Biochemist: The target is a phage gp6-like head-tail connector protein: MSIVSLETLKEHLRYDDDDNDMMLQGYLDAADSVVKNYITDEFESEYPKAIHQAILLLCGFWDKHRNAESETPVNGNYLPMPVQSLLFHYRKPTAI

The starting binder is an antibody Fv: VH: EVQLVESGGGLVQPGGSLRLSCAASGFTLSNYDIHWVRQAPGKGLEWVGLINQSKGIIIYDPKFQDRATISADNSKNTAYLQMNSLRAEDTAVYYCARDGVGYIDYWGQGTLVTVSS VL: DIQMTQSPSSLSASVGDRVTITCRASRDVFIFLNWYQQKPGKAPKVLIYYTKFLGEGVPSRFSGSGSGTDYTLTISSLQPEDFATYYCLQRFSRTGTFGQGTKVEIK

Computed backbone of the complex, before any changes:
């Protein structure tokens, strides 16, 4: 189950039809995976609002750069600085 | 250097029309959302609408939906606002502004439109 | 459609004062709330984006906070150059919505 709903993402990214729903759900699934792999904290039922905000920001960066191709990589594991800032408190140093 | 320069303002009679231009430099217009925002003398900022070329959408505040048209000409790197059926309350400074991802980061200096007899 | 209620409409304060301006949204804007400063006769300038991040060249006496529907701009020690009108703008939804503005006057 997505942390952020498809309906919420569509409103934010200004999609008003169903033609892109598969792509947008793909963004949500990818953002969920990226965020969960970046943080070390686990949550059973409800994620903090900062996680919702990080997912929306990340999807926005991917959607913006999908068509630009001129600024930052679209398909990398790079997290934009605002996304890293939102997730900072949910990350503990990885043991080596 | 990022710049936006509005033009096409001036004196217009009630019921008239005008077309404002927003010439962009230092960036490719079609890669950004471009907003139109106005400010009546002594009043606050009022959002008019935006164009998002990558999605092929144009969004207006409902109060302008029936008489405003936003467009762009990428060969001139320029966005446009057409306003019809002008009234005295449309007297304002009109700004264009660039939006990257979720916030406006650059504004033009504005162009004054005065609607009076 | 999201309504933004900004308060106060105006305030007067002395240099060195802590000033707080608030915006309340009619529904959740998920940190997509930005603050703009406008000095008389000038275009607005981004002050804070995504609730709390300072725009380029913005002094650290400015800070932003909030979540959900309630957002705050704080000037920790008001300076004479901070005489301006401040606007919040939500950019979560399809349309943009400005607060009505807060005029800050220096006593």
């Amino acid at each position: 189950m997505s942390i952020v709903s498809l309906e919420t993402l569509k409103e934010h990214l200004r999609y008003d039809d169903d033609d892109n729903d598969m792509m947008l759900q793909g963004y949500l699934d990818a953002a969920d995976s990226v965020v969960k792999n970046y943080i070390t904290d686990e949550f059973e039922s409800e994620y903090p609002k900062a996680i919702h905000q990080a997912i929306l920001l990340l999807c926005g960066f991917w959607d913006k750069h999908r068509n630009a191709e001129s600024e930052t990589p679209v398909n990398g594991n790079y997290l934009p600085m605002p996304v890293q800032s939102l997730l900072f408190h949910y990350r503990k140093p990885t043991a080596i | 250097e990022v710049q936006l320069v509005e033009s096409g303002g001036g004196l217009v009679q009630p019921g008239g029309s005008l077309r404002l231009s927003c010439a962009a430099s230092g960036f490719t217009l079609s890669n950004y959302d471009i907003h139109w925002v106005r400010q009546a003398p002594g009043k606050g900022l009022e959002w008019v609408g935006l164009i998002n070329q990558s999605k092929g959408i144009i969004i207006y505040d409902p109060k302008f939906q029936d008489r405003a048209t936003i467009s762009a000409d990428n060969s001139k790197n320029t966005a446009y606002l057409q306003m019809n059926s002008l009234r005295a309350e449309d007297t304002a400074v009109y700004y264009c502004a660039r939006d990257g991802v979720g916030y406006i980061d650059y504004w033009g200096q504005g162009t004054l439109v005065t609607v009076s007899s | 459609d999201i309504q933004m209620t900004q308060s106060p409409s105006s305030l007067s304060a002395s240099v060195g004062d802590r000033v707080t301006i608030t915006c309340r949204a009619s529904r959740d804007v998920f940190i997509f709330l930005n603050w703009y400063q406008q000095k008389p006769g000038k275009a607005p300038k981004v002050l804070i984006y995504y609730t709390k991040f300072l725009g380029e060249g913005v002094p650290s006496r400015f800070s932003g906070s909030g979540s959900g529907t309630d957002y705050t701009l704080t000037i920790s020690s008001l300076q004479p150059e901070d005489f301006a009108t401040y606007y919040c703008l939500q950019r979560f939804s399809r349309t943009g919505t400005f607060g009505q503005g807060t005029k800050v006057e220096i006593k």

Where do they meet?

Structural biologist: On the target's helices and the loop holding Arg14 and Asp16. HC and LC mark the binder's heavy and light chains, each numbered sequentially. Every structure and outcome here is computed, and none comes from an assay.

Biochemist: Does HC Ile57Arg/LC Arg94Gln weaken or strengthen the association?

Structural biologist: It is predicted to weaken it greatly, leaving no reliable pose. HC Ile57 in CDR-H2 and LC Arg94 in CDR-L3 both rest against target Arg14, and Arg94 pairs with target Asp16. Putting a positive charge beside Arg14 while removing that salt bridge could hurt twice.

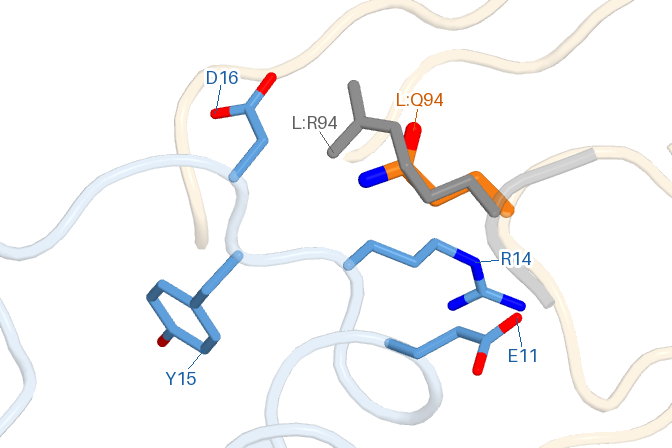
LC Arg94Gln near target Arg14 and Asp16, with the old side chain gray, the new one orange and target residues blue. The close-ups each come from a single predicted structure, whose polar contacts are dashed; the text counts only contacts that most of the models share.

Biochemist: Would HC Tyr32Phe/LC Ser93Phe outcompete the parent?

Structural biologist: No, it would plausibly lose badly. HC Tyr32 in CDR-H1 only grazes target Lys64, while LC Ser93 in CDR-L3 sits against target Glu11. A ring might crowd the serine's spot, but no clear pose emerges to check.

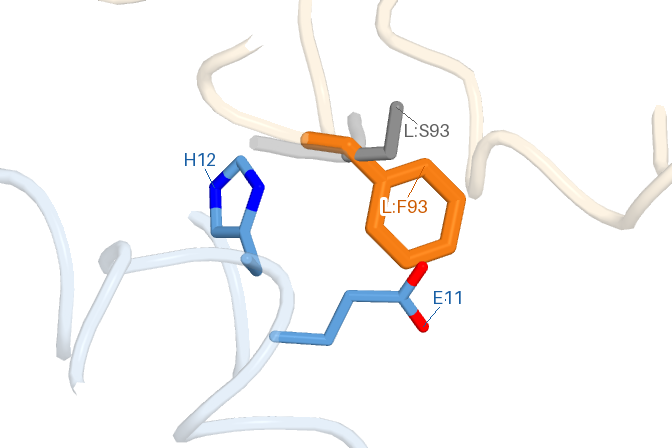
LC Ser93Phe, laid onto the parent's pose, near target Glu11 and His12.

Biochemist: Does LC Arg27Ala/Arg94Lys bind more tightly?

Structural biologist: No, predicted binding is far weaker, with the docking uncertain. Alanine cannot keep the salt bridge from LC Arg27, in CDR-L1, to target Glu11. Lysine at LC 94 stays positive but may not match arginine's reach toward target Asp16.

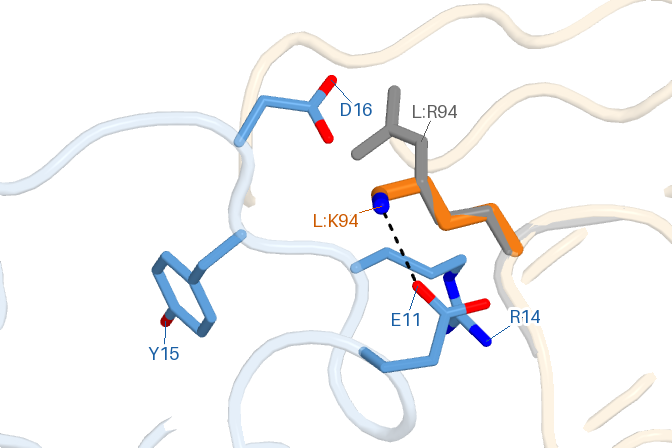
LC Arg94Lys near target Arg14 and Asp16.

Biochemist: Is binding better or worse after LC Arg27Tyr/Phe92Tyr?

Structural biologist: Much worse in the prediction, with no settled placement. The bridge to target Glu11 is again given up. LC Phe92 in CDR-L3 nestles against target Thr8, Glu11 and His12, with a backbone hydrogen bond to His12, and an added hydroxyl may not fit there.

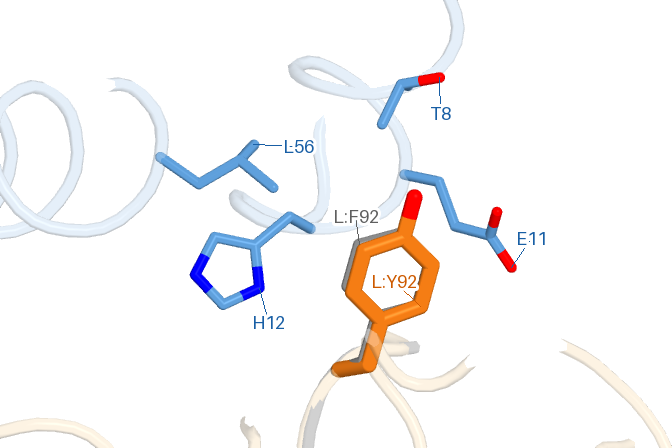
LC Phe92Tyr, laid onto the parent's pose, near target Thr8, Glu11 and His12.

Biochemist: What does LC Ser93Leu/Arg94Asn do to the association?

Structural biologist: It should weaken it sharply, and the binder finds no convincing position. Leucine brings greasy bulk beside target Glu11, and short, neutral asparagine cannot form a salt bridge with target Asp16. Either could be responsible.

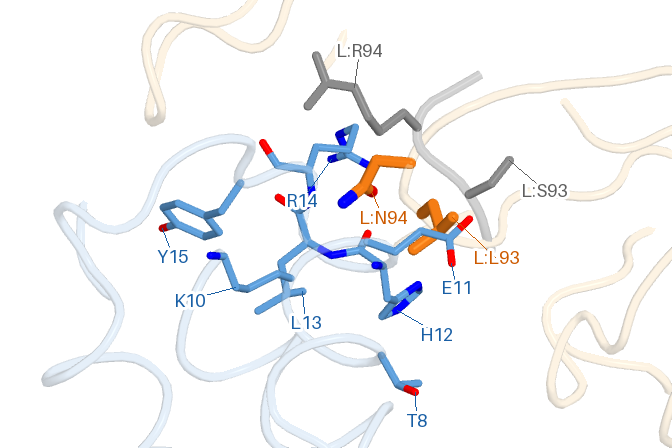
LC Ser93Leu/Arg94Asn, laid onto the parent's pose, near target Glu11 and Arg14.

Biochemist: Would LC Ser93His/Arg94Tyr beat the parent?

Structural biologist: It is expected to lose, though less heavily than the earlier designs. Tyrosine might still lean on target Arg14, but lacks the charge for Asp16, and histidine adds bulk by target Glu11. The pose is too doubtful to explain the smaller loss.

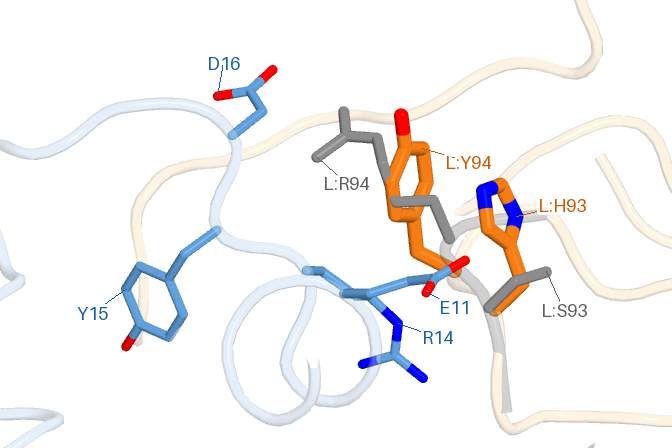
LC Ser93His/Arg94Tyr near target Glu11, Arg14 and Asp16.

Biochemist: Does LC Phe92Tyr/Arg94Lys tighten binding?

Structural biologist: No, computed binding is far weaker, without a dependable pose. LC Arg27 is intact this time, so even conservative changes at the contacts with target His12 and Asp16 are costly together. Neither mutation appears alone, so the blame cannot be divided.

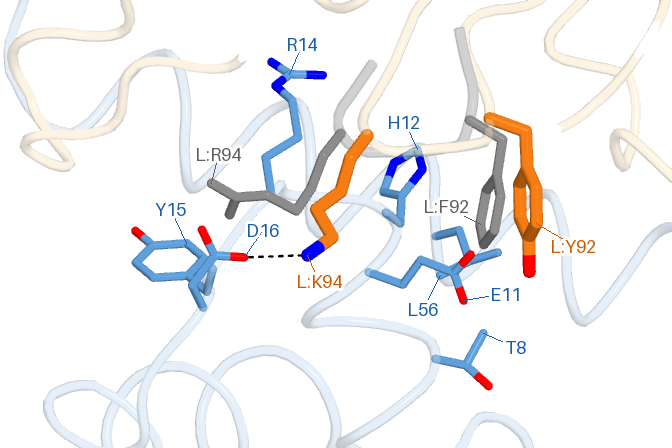
LC Phe92Tyr/Arg94Lys near target His12, Arg14 and Asp16.

Biochemist: Better or worse after HC Ile59Tyr/LC Ser93Arg?

Structural biologist: Far worse, the prediction says, and the arrangement is unresolved. HC Ile59 in CDR-H2 lies against target Arg14, where tyrosine may be too large. Arginine at LC 93 could in principle pair with target Glu11, but it also brings more positive charge toward Arg14.

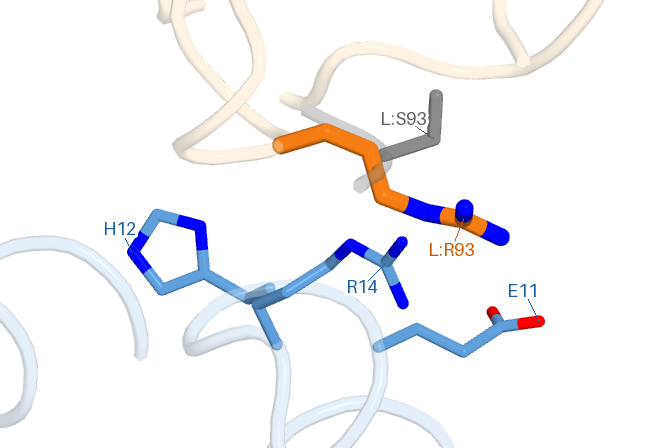
LC Ser93Arg near target Glu11, His12 and Arg14.

Biochemist: Does HC Asn52Gly/LC Phe92Gly strengthen or weaken things?

Structural biologist: The modelled association weakens greatly, with no trustworthy pose. HC Asn52 in CDR-H2 only brushes target Arg14, so losing the LC Phe92 ring from target Thr8, Glu11 and His12 looks the likelier cause. Glycines may also loosen both loops.

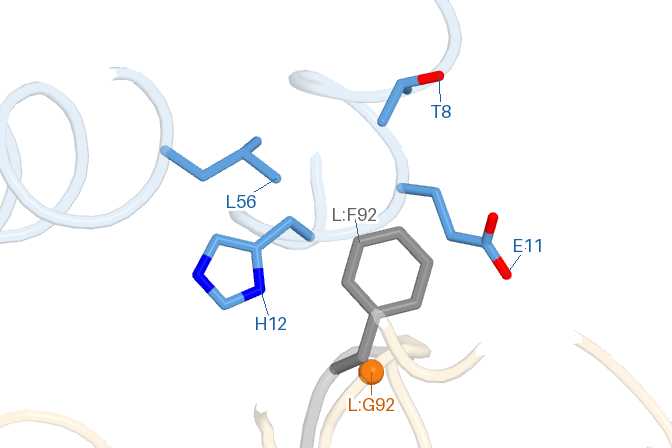
LC Phe92Gly, laid onto the parent's pose, near target Thr8, Glu11 and His12.

Biochemist: Would HC Asn52Gln/LC Ile31His outcompete the parent?

Structural biologist: No, it would likely fall far behind, and its placement is unclear. LC Ile31 in CDR-L1 covers target Gln53 and Leu57, and polar histidine may suit that leucine poorly. Glutamine also lengthens the HC side chain beside target Arg14.

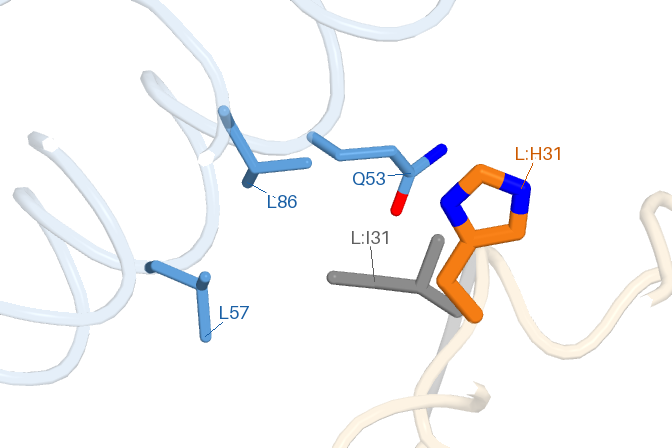
LC Ile31His near target Gln53, Leu57 and Leu86.

Biochemist: Does HC Tyr32Asn/LC Phe30Tyr bind more tightly?

Structural biologist: Yes, far more tightly by prediction, and it becomes the parent. The contacts don't explain why. HC Asn32 grazes target Lys64 as tyrosine did, and LC Tyr30 in CDR-L1 keeps phenylalanine's packing on target Thr8 and Leu56. Neither mutation can be credited alone.

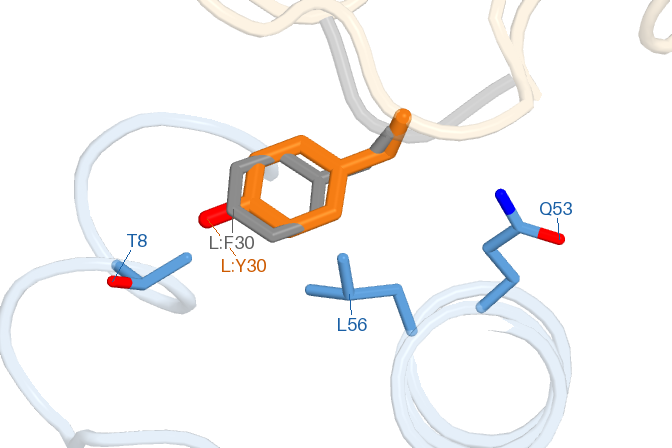
LC Phe30Tyr near target Thr8, Gln53 and Leu56.

Biochemist: Better or worse after LC Lys52Asp/Phe92Ser?

Structural biologist: Much worse than the new parent, as modelled. LC 52 in CDR-L2 loses only a glancing contact with target Ser85. Serine at LC 92 hardly reaches target Glu11 and His12, and the Thr8 packing and backbone hydrogen bond are gone. That suggests the ring helps seat this loop.

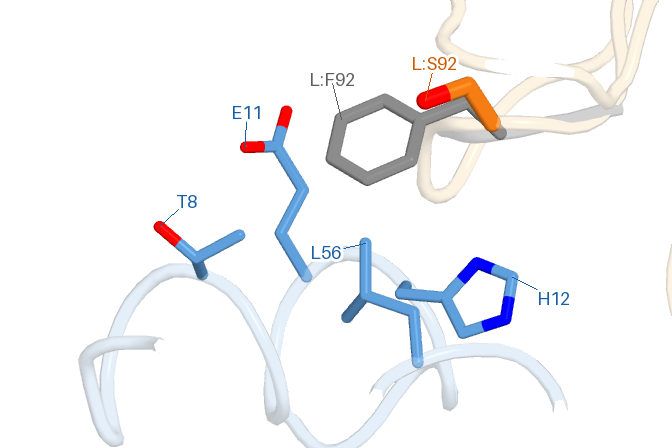
LC Phe92Ser near target Thr8, Glu11 and His12.

Biochemist: Does HC Asp33Asn/LC Phe53Met weaken or strengthen the association?

Structural biologist: It weakens it greatly in the prediction, and the binder docks differently. HC 33 in CDR-H1 loses its salt bridge to target Arg14 and merely skims Met22. LC 53 in CDR-L2 leaves target Pro82 and Ser85 for Val34 and Asn37. The charge, the flat ring or both may help hold the original pose.

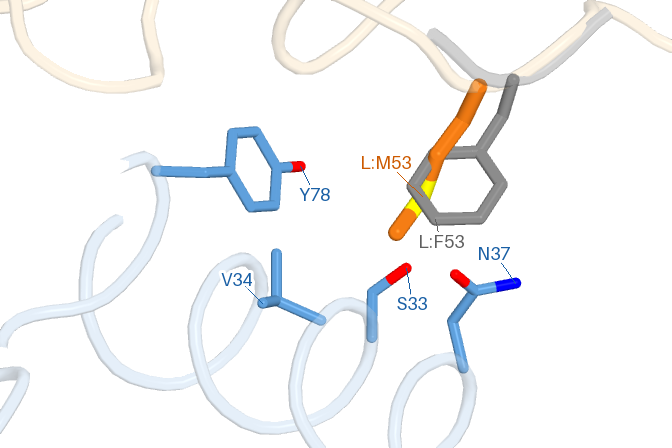
LC Phe53Met, with the parent laid onto the new pose, near target Val34 and Asn37.

Biochemist: Would HC Asp33Tyr/Val101Ile outcompete the parent?

Structural biologist: No, it is expected to lose. HC Tyr33 trades the salt bridge for packing on target Arg14 and a hydrogen bond to the target Leu13 backbone, which HC Lys55 no longer makes. In CDR-H3, HC Val101 fits against target Gly60, Phe61 and Lys64, whereas the larger isoleucine keeps only Lys64. LC 91, 93 and 94 gain contacts with Arg14, apparently too little to compensate.

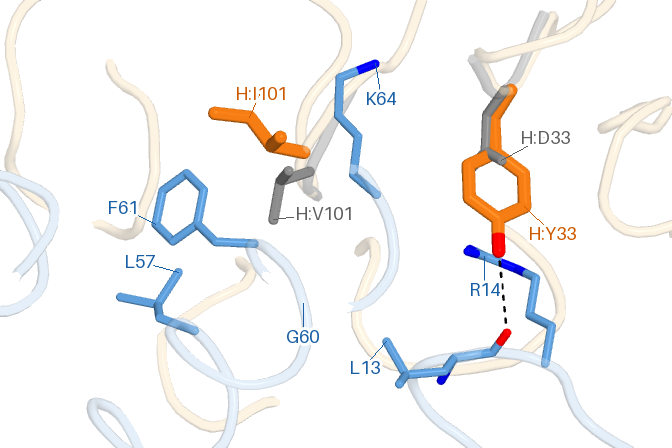
HC Asp33Tyr/Val101Ile near target Leu13, Arg14, Gly60, Phe61 and Lys64.

Biochemist: Does HC Gly102Ser/LC Arg91Glu bind more tightly?

Structural biologist: Yes, predicted binding is tighter, and both mutations are kept. LC Arg91 in CDR-L3 holds a like charge near target Arg14, whereas glutamate forms a salt bridge with it. HC 102 in CDR-H3 goes from no stable contact to a hydrogen bond with target His12. HC Asp99 now also pairs with Arg14, the backbones of HC Asp99 and Gly100 bond to target Lys64, and HC Lys55 no longer crowds Arg14 with its charge. Better charge matching plausibly helps, though the serine may contribute too.

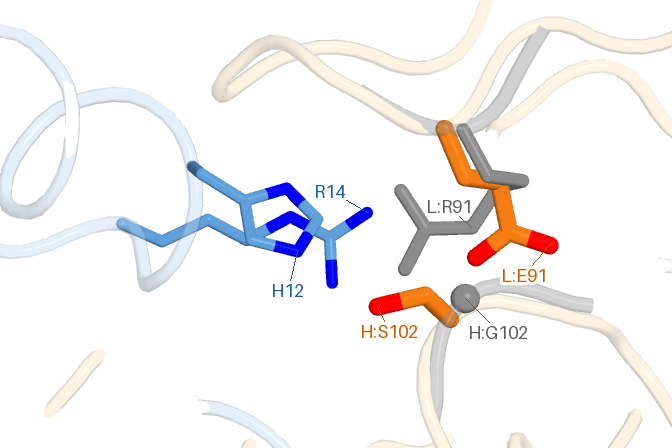
HC Gly102Ser/LC Arg91Glu near target His12 and Arg14.

Biochemist: Which design is best overall?

Structural biologist: That last one, carrying HC Tyr32Asn/Gly102Ser and LC Phe30Tyr/Arg91Glu. Its interface is confidently modelled, and it is predicted to bind far better than the start: VH: EVQLVESGGGLVQPGGSLRLSCAASGFTLSNNDIHWVRQAPGKGLEWVGLINQSKGIIIYDPKFQDRATISADNSKNTAYLQMNSLRAEDTAVYYCARDGVSYIDYWGQGTLVTVSS VL: DIQMTQSPSSLSASVGDRVTITCRASRDVYIFLNWYQQKPGKAPKVLIYYTKFLGEGVPSRFSGSGSGTDYTLTISSLQPEDFATYYCLQEFSRTGTFGQGTKVEIK

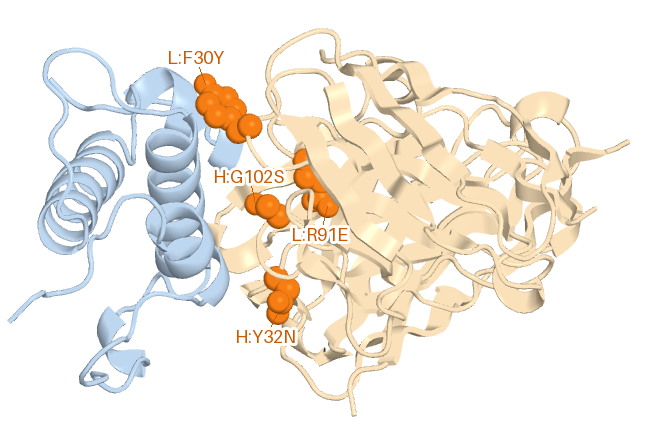
The final complex, target pale blue and binder pale orange, with side chains that differ from the start as orange spheres.

Biochemist: So what does this target want from a binder?

Structural biologist: The predictions favor acids around target Arg14, supplied by HC Asp33, HC Asp99 and LC Glu91, with HC Leu50 and Ile57 packed alongside. They favor small polar groups too: in the final model HC Ser102 hydrogen-bonds to target His12, and HC Asn32 to target Lys64. Positive residues suit LC 27, facing target Glu11, and HC 55, facing target Asp63.

The helices favor hydrophobic and aromatic cover. LC Phe92 sits on target Thr8, Glu11 and His12, while LC Tyr30, Ile31 and Phe32 share the patch around target Leu56 and Leu57. LC Tyr50 and Phe53 meet target Pro82, and compact HC Val101 meets target Gly60 and Phe61.

They argue against extra positive charge near Arg14, removing the acid at HC 33, enlarging LC Ser93, and replacing LC Phe92 or Arg94. Every design pairs two mutations, so these preferences for single positions remain inferences.